A nanobody against a DUF3775 domain-containing protein

The target is a DUF3775 domain-containing protein from Rhodobacterales, possibly a single domain of it. Its binding site spans several helices and their connecting loops, and the binder is a nanobody (VHH). All structures here are models, and every verdict on binding is a prediction drawn from them rather than a measurement.

Target sequence: MLAISSDKIAEVIILARELDRAENELDGFVNQLTGEEQIALVAVFWIGRGSFDASELAEAQQTAAREATTPTASYLKGSPHLADHLESGMEALGLNPTDAEEDLL

Starting nanobody: QVQLVESGGGLVQAGGSLRLSCAASGFTFSSYAAHWYRQAPGKEREWVAAISVSRGSTHYADSVKGRFTISRDNAKNTVYLQMNSLKPEDTAVYYCNVVPRVGSSYGGDYWGQGTQVTVSS

Numbering runs sequentially along each chain, not by an antibody scheme. Every swap is in the binder, and each trial is compared with the parent sequence, the best design so far.

Q: What does A33H do in CDR1?

A: It is predicted to be strongly deleterious. Binder A33 rests against target G50, and with histidine the model finds no reliable binding arrangement. Glycine has no side chain, so this close approach to the target backbone may leave little room for a ring.

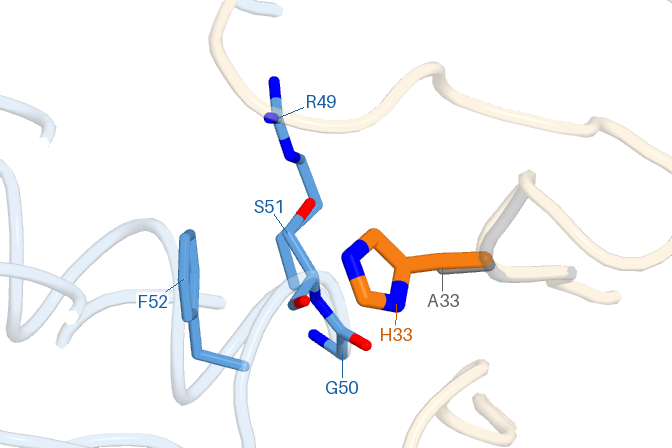
A33H laid onto the parent's pose near target R49, G50, S51 and F52, with the old side chain gray, the new one orange and target residues blue. The close-ups each come from a single predicted structure, whose polar contacts are dashed; the discussion ignores those that don't recur across predictions.

Q: How does H35Y, also in CDR1, fare?

A: The prediction is strongly deleterious. Binder H35 lies against target R49 and hydrogen-bonds to its backbone, whereas the variant has no convincing docking. The longer tyrosine may not fit.

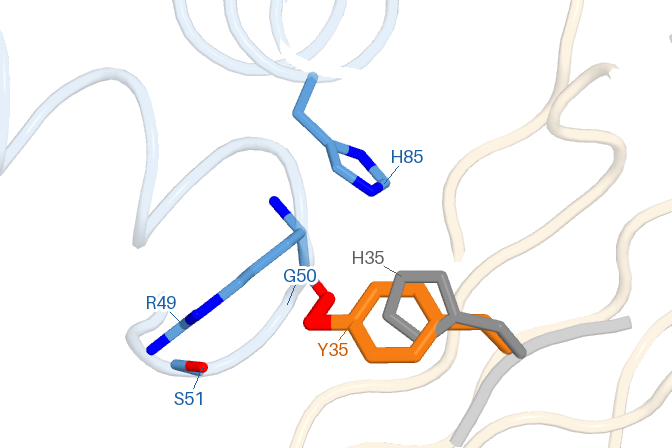
H35Y with target R49, G50, S51 and H85.

Q: What about A33F?

A: This swap is predicted to be strongly deleterious, with no dependable pose. Phenylalanine is nonpolar like alanine, so its bulk beside target G50 is a plausible cause.

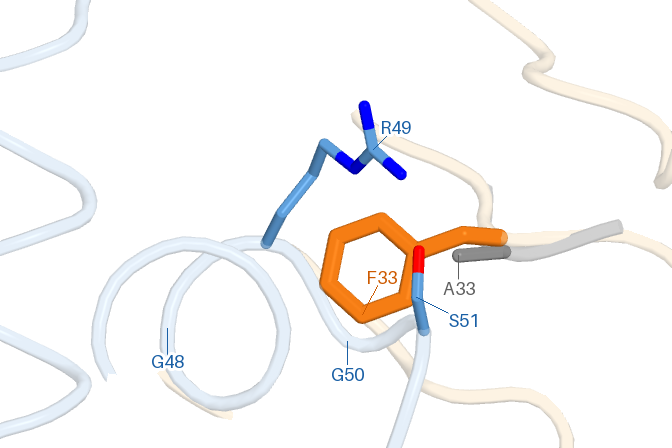
A33F overlaid on the parent's pose, with target G48, R49, G50 and S51.

Q: What happens with S52A+S54V+R101H+Y106R?

A: The set is predicted to be strongly deleterious, and no trustworthy complex emerges. In the parent, both CDR2 serines hydrogen-bond to target D53, which alanine and valine side chains cannot do. In CDR3, R101 forms salt bridges with target E56 and E59, while Y106 lies along target T70, S74, Y75 and G78. No single swap can be blamed.

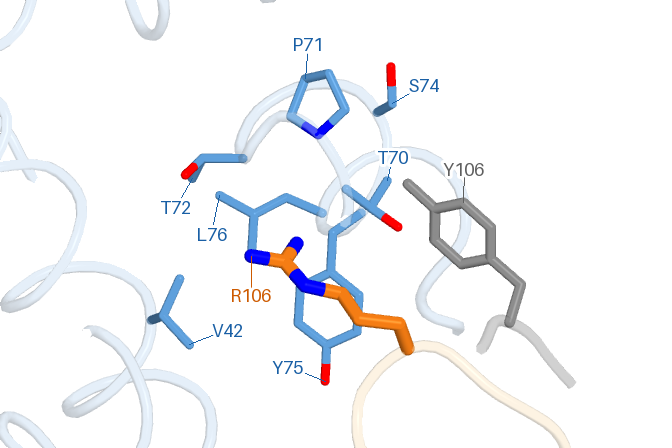
Y106R overlaid on the parent's pose, with target V42, T70, P71, T72, S74, Y75 and L76.

Q: What does S52Y do in CDR2?

A: A strongly deleterious effect is predicted, leaving the pose uncertain. Binder S52 sits against target G50 and hydrogen-bonds to target D53. Tyrosine keeps a hydroxyl but probably holds it too far out.

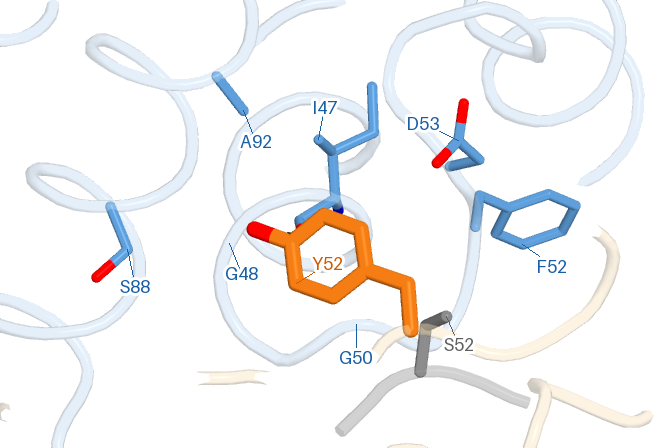
S52Y with target I47, G48, G50, F52, D53, S88 and A92.

Q: And S52Q?

A: Glutamine is also predicted to be strongly deleterious, with no settled placement. It can donate hydrogen bonds, so the spot beside target G50 and D53 seems to need serine's short reach as well as polarity.

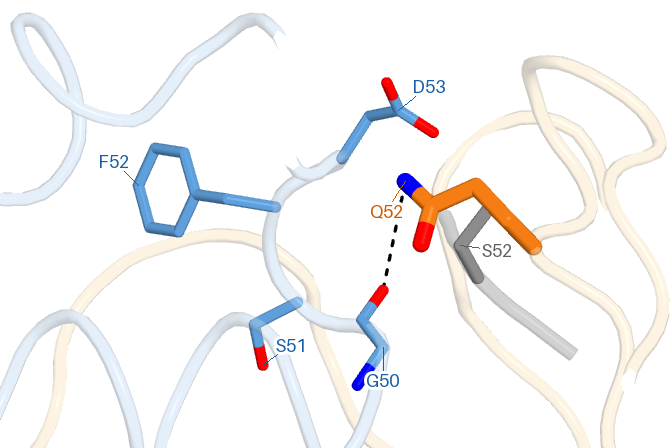
S52Q with target G50, S51, F52 and D53.

Q: How does A33S compare with the parent?

A: It is predicted to be strongly deleterious, and the docking becomes unreliable. Serine is barely larger than alanine, so size is not the whole story. Burying a hydroxyl against target G50 may be costly.

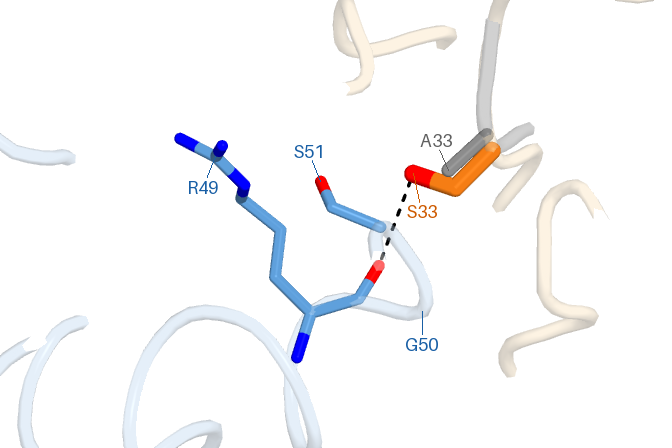
A33S with target R49, G50 and S51.

Q: What does D109G do in CDR3?

A: This swap is predicted to be beneficial and joins the parent sequence. Neither residue touches the target consistently, and binder Y106 loses its hydrogen bonds to the backbone of target S74 and Y75, so contacts do not explain the gain. Glycine may let the loop settle differently.

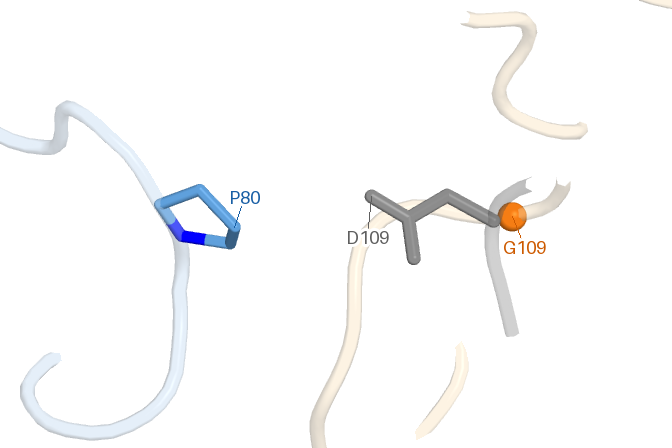
D109G with target P80.

Q: What happens with H35L+S104Y+Y106N+G107E?

A: Together they are predicted to be beneficial, and all are carried forward. Binder S104 has no lasting contact, but Y104 nestles against target V42, W46, A64, E67, A68 and Y75, a largely nonpolar patch suited to a ring. Binder N106 trades tyrosine's packing on target Y75 for hydrogen bonds to target S79 and the G78 backbone.

Binder L35 gives up histidine's backbone hydrogen bond and only grazes target R49 and H85, while position 107 stays out of steady contact. The new aromatic packing is an attractive explanation, but this trial isolates no swap.

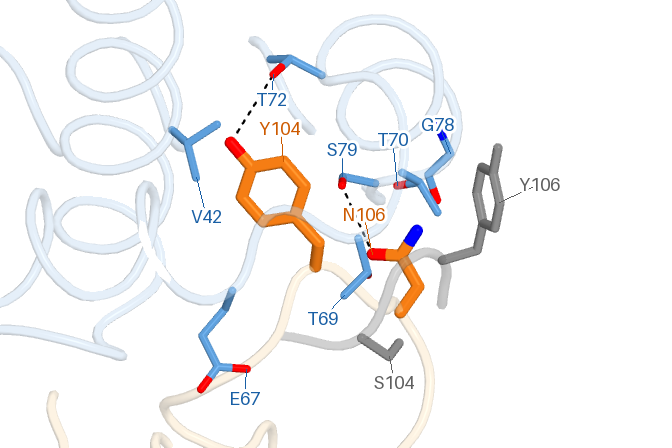
Y106N+S104Y with target V42, E67, T69, T70, T72, G78 and S79.

Q: What about G109Y?

A: It is predicted to be deleterious, so glycine stays. Tyrosine adds a hydrogen bond to target R49 and leans on target P80, yet the design falls back. Since glycine outperforms both aspartate and tyrosine, backbone freedom may matter more here than contact.

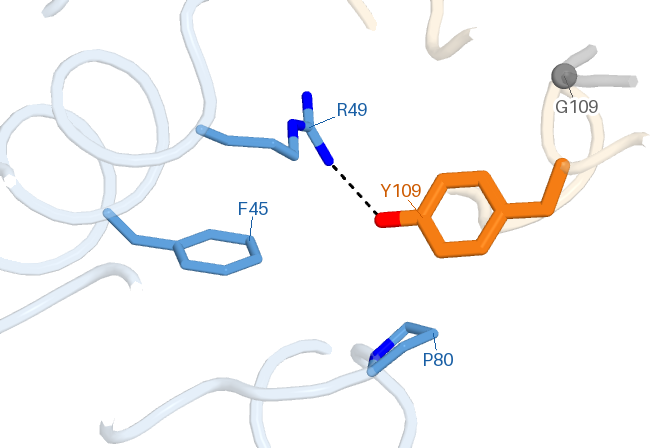
G109Y with target F45, R49 and P80.

Q: How does A33V fare?

A: The prediction is deleterious. Valine keeps the contact with target G50 and reaches target S51, and binder R101 gains backbone hydrogen bonds. However, binder V53 loses its backbone bond to target G50 and its packing on S51, suggesting that the branched side chain nudges CDR2 away.

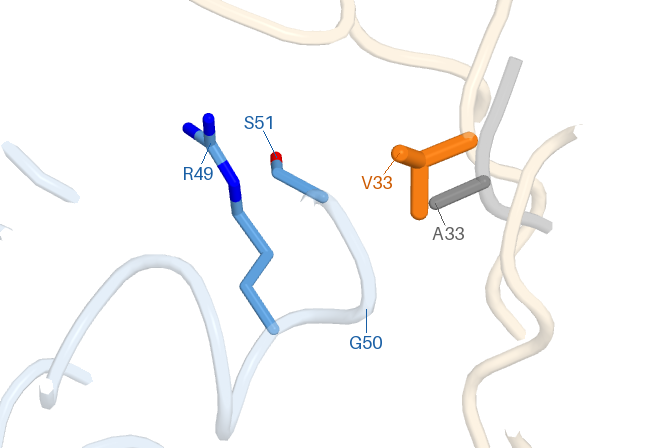
A33V with target R49, G50 and S51.

Q: What does A33M+S52N+Y104R+N106Y do?

A: This combination is predicted to be strongly deleterious, and the pose shifts. Binder M33 touches target G50 and S51, while N52 bonds to the target S51 backbone instead of D53. Binder R104 gains hydrogen bonds to target T70 and T72 but leaves V42, W46, A64 and E67. Binder Y106 has no stable contact, and binder V53 loses its backbone bond. The blame cannot be apportioned from this trial.

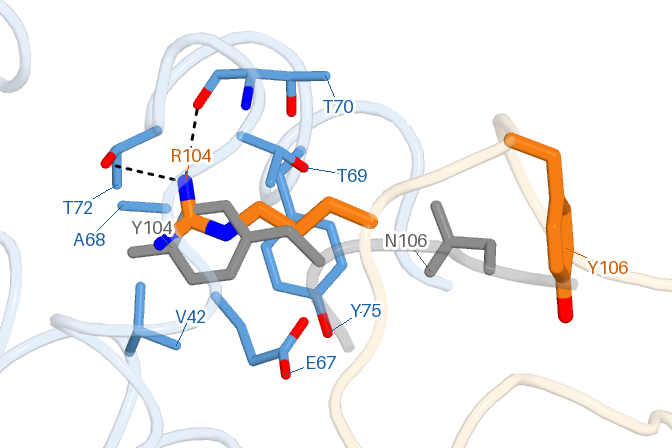
Y104R+N106Y with target V42, E67, A68, T69, T70, T72 and Y75.

Q: What does S54N do in CDR2?

A: It is predicted to be beneficial and enters the parent sequence. By now binder S54 hydrogen-bonds to target E56 rather than D53. Asparagine keeps that bond and also packs against E56, so its longer reach may suit the glutamate. Elsewhere, binder N106 gains packing on target Y75, and binder R101 exchanges a hydrogen bond to target S51 for packing.

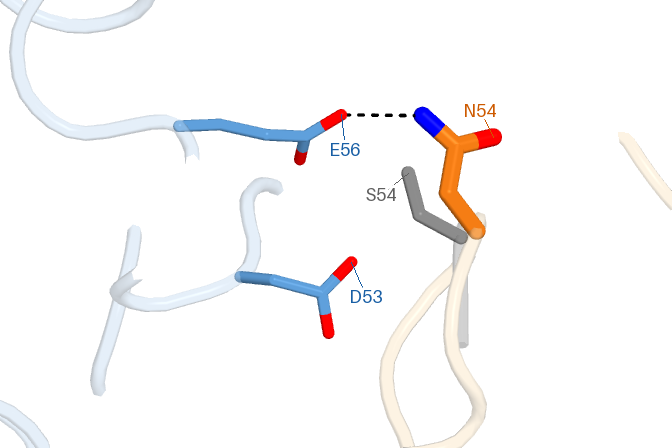
S54N with target D53 and E56.

Q: What about S52N alone?

A: A strongly deleterious result is predicted. Asparagine bonds to the backbone of target G50 and F52 but merely touches D53, losing serine's hydrogen bond. Binder V53 and R55 also lose their backbone bonds to target G50 and D53, respectively. Even a modestly larger residue seems to disturb the loop's fit.

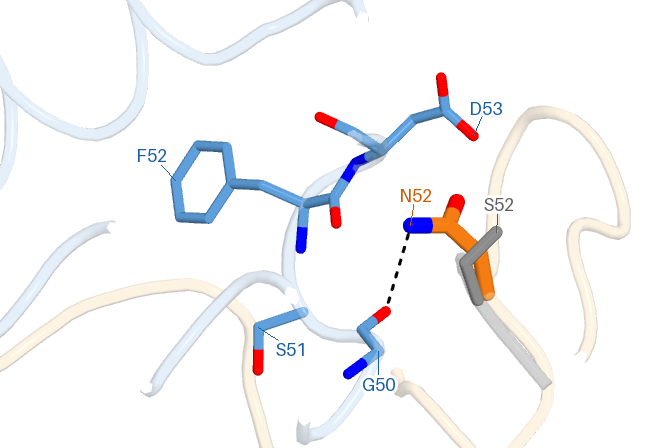
S52N with target G50, S51, F52 and D53.

Q: And Y104R alone?

A: Arginine is predicted to be strongly deleterious. It retains contact with target A68, T72 and Y75 and adds hydrogen bonds involving target E67 and T70, but abandons target V42, W46 and A64. Polar bonds apparently cannot replace the ring's nonpolar packing.

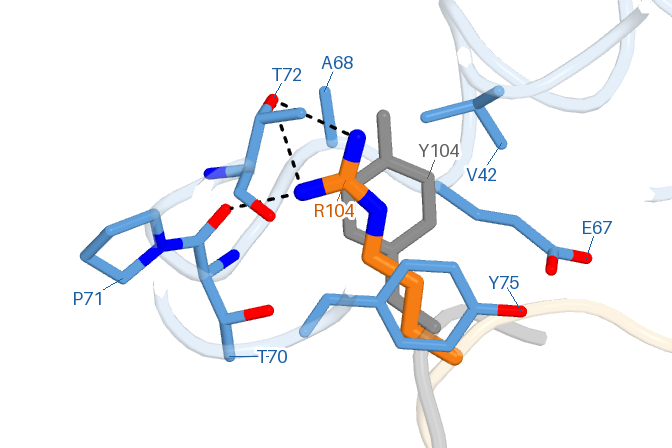
Y104R with target V42, E67, A68, T70, P71, T72 and Y75.

Q: What happens with A33G+L35Y+G56D+V99I?

A: The group is predicted to be strongly deleterious, with no credible pose. It removes the binder methyl against target G50, enlarges positions 35 and 99 beside target R49, and adds negative charge near target D53. Any could contribute, and tyrosine at 35 has already fared poorly alone.

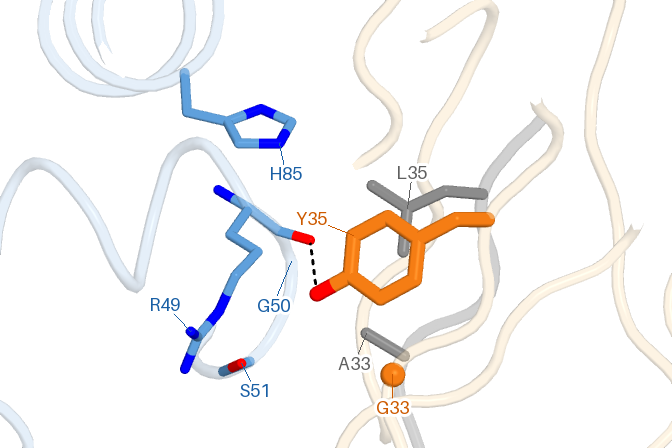
L35Y+A33G with target R49, G50, S51 and H85.

The best design overall carries H35L+S54N+S104Y+Y106N+G107E+D109G. It is predicted to bind far better than the start, with a confidently modelled interface.

Final nanobody: QVQLVESGGGLVQAGGSLRLSCAASGFTFSSYAALWYRQAPGKEREWVAAISVNRGSTHYADSVKGRFTISRDNAKNTVYLQMNSLKPEDTAVYYCNVVPRVGYSNEGGYWGQGTQVTVSS

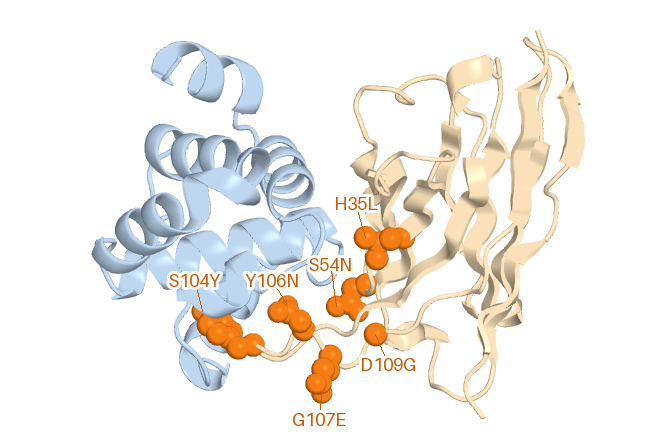
The final complex, with the target pale blue, the binder pale orange and side chains that differ from the start as orange spheres.

The predictions favor a close fit to the target's G50 to D53 loop, with alanine at binder position 33, serine at 52 and the V53 backbone bond intact. Nearby, target E56 suits binder N54, and target E56 and E59 pair with binder R101. They also favor tyrosine at binder 104 against target V42, W46, A64 and Y75, and glycine at binder 109. Binder N106 bonds to target G78 and S79, though its separate value is untested. The same holds for the framework contacts, where Y37, R45 and W47 meet the target's H81 to S88 stretch and K65 pairs with target E91.

The predictions argue against larger or polar residues at binder 33, longer side chains at 52, tyrosine at 35 or 109, and arginine at 104, even when a swap brings new contacts.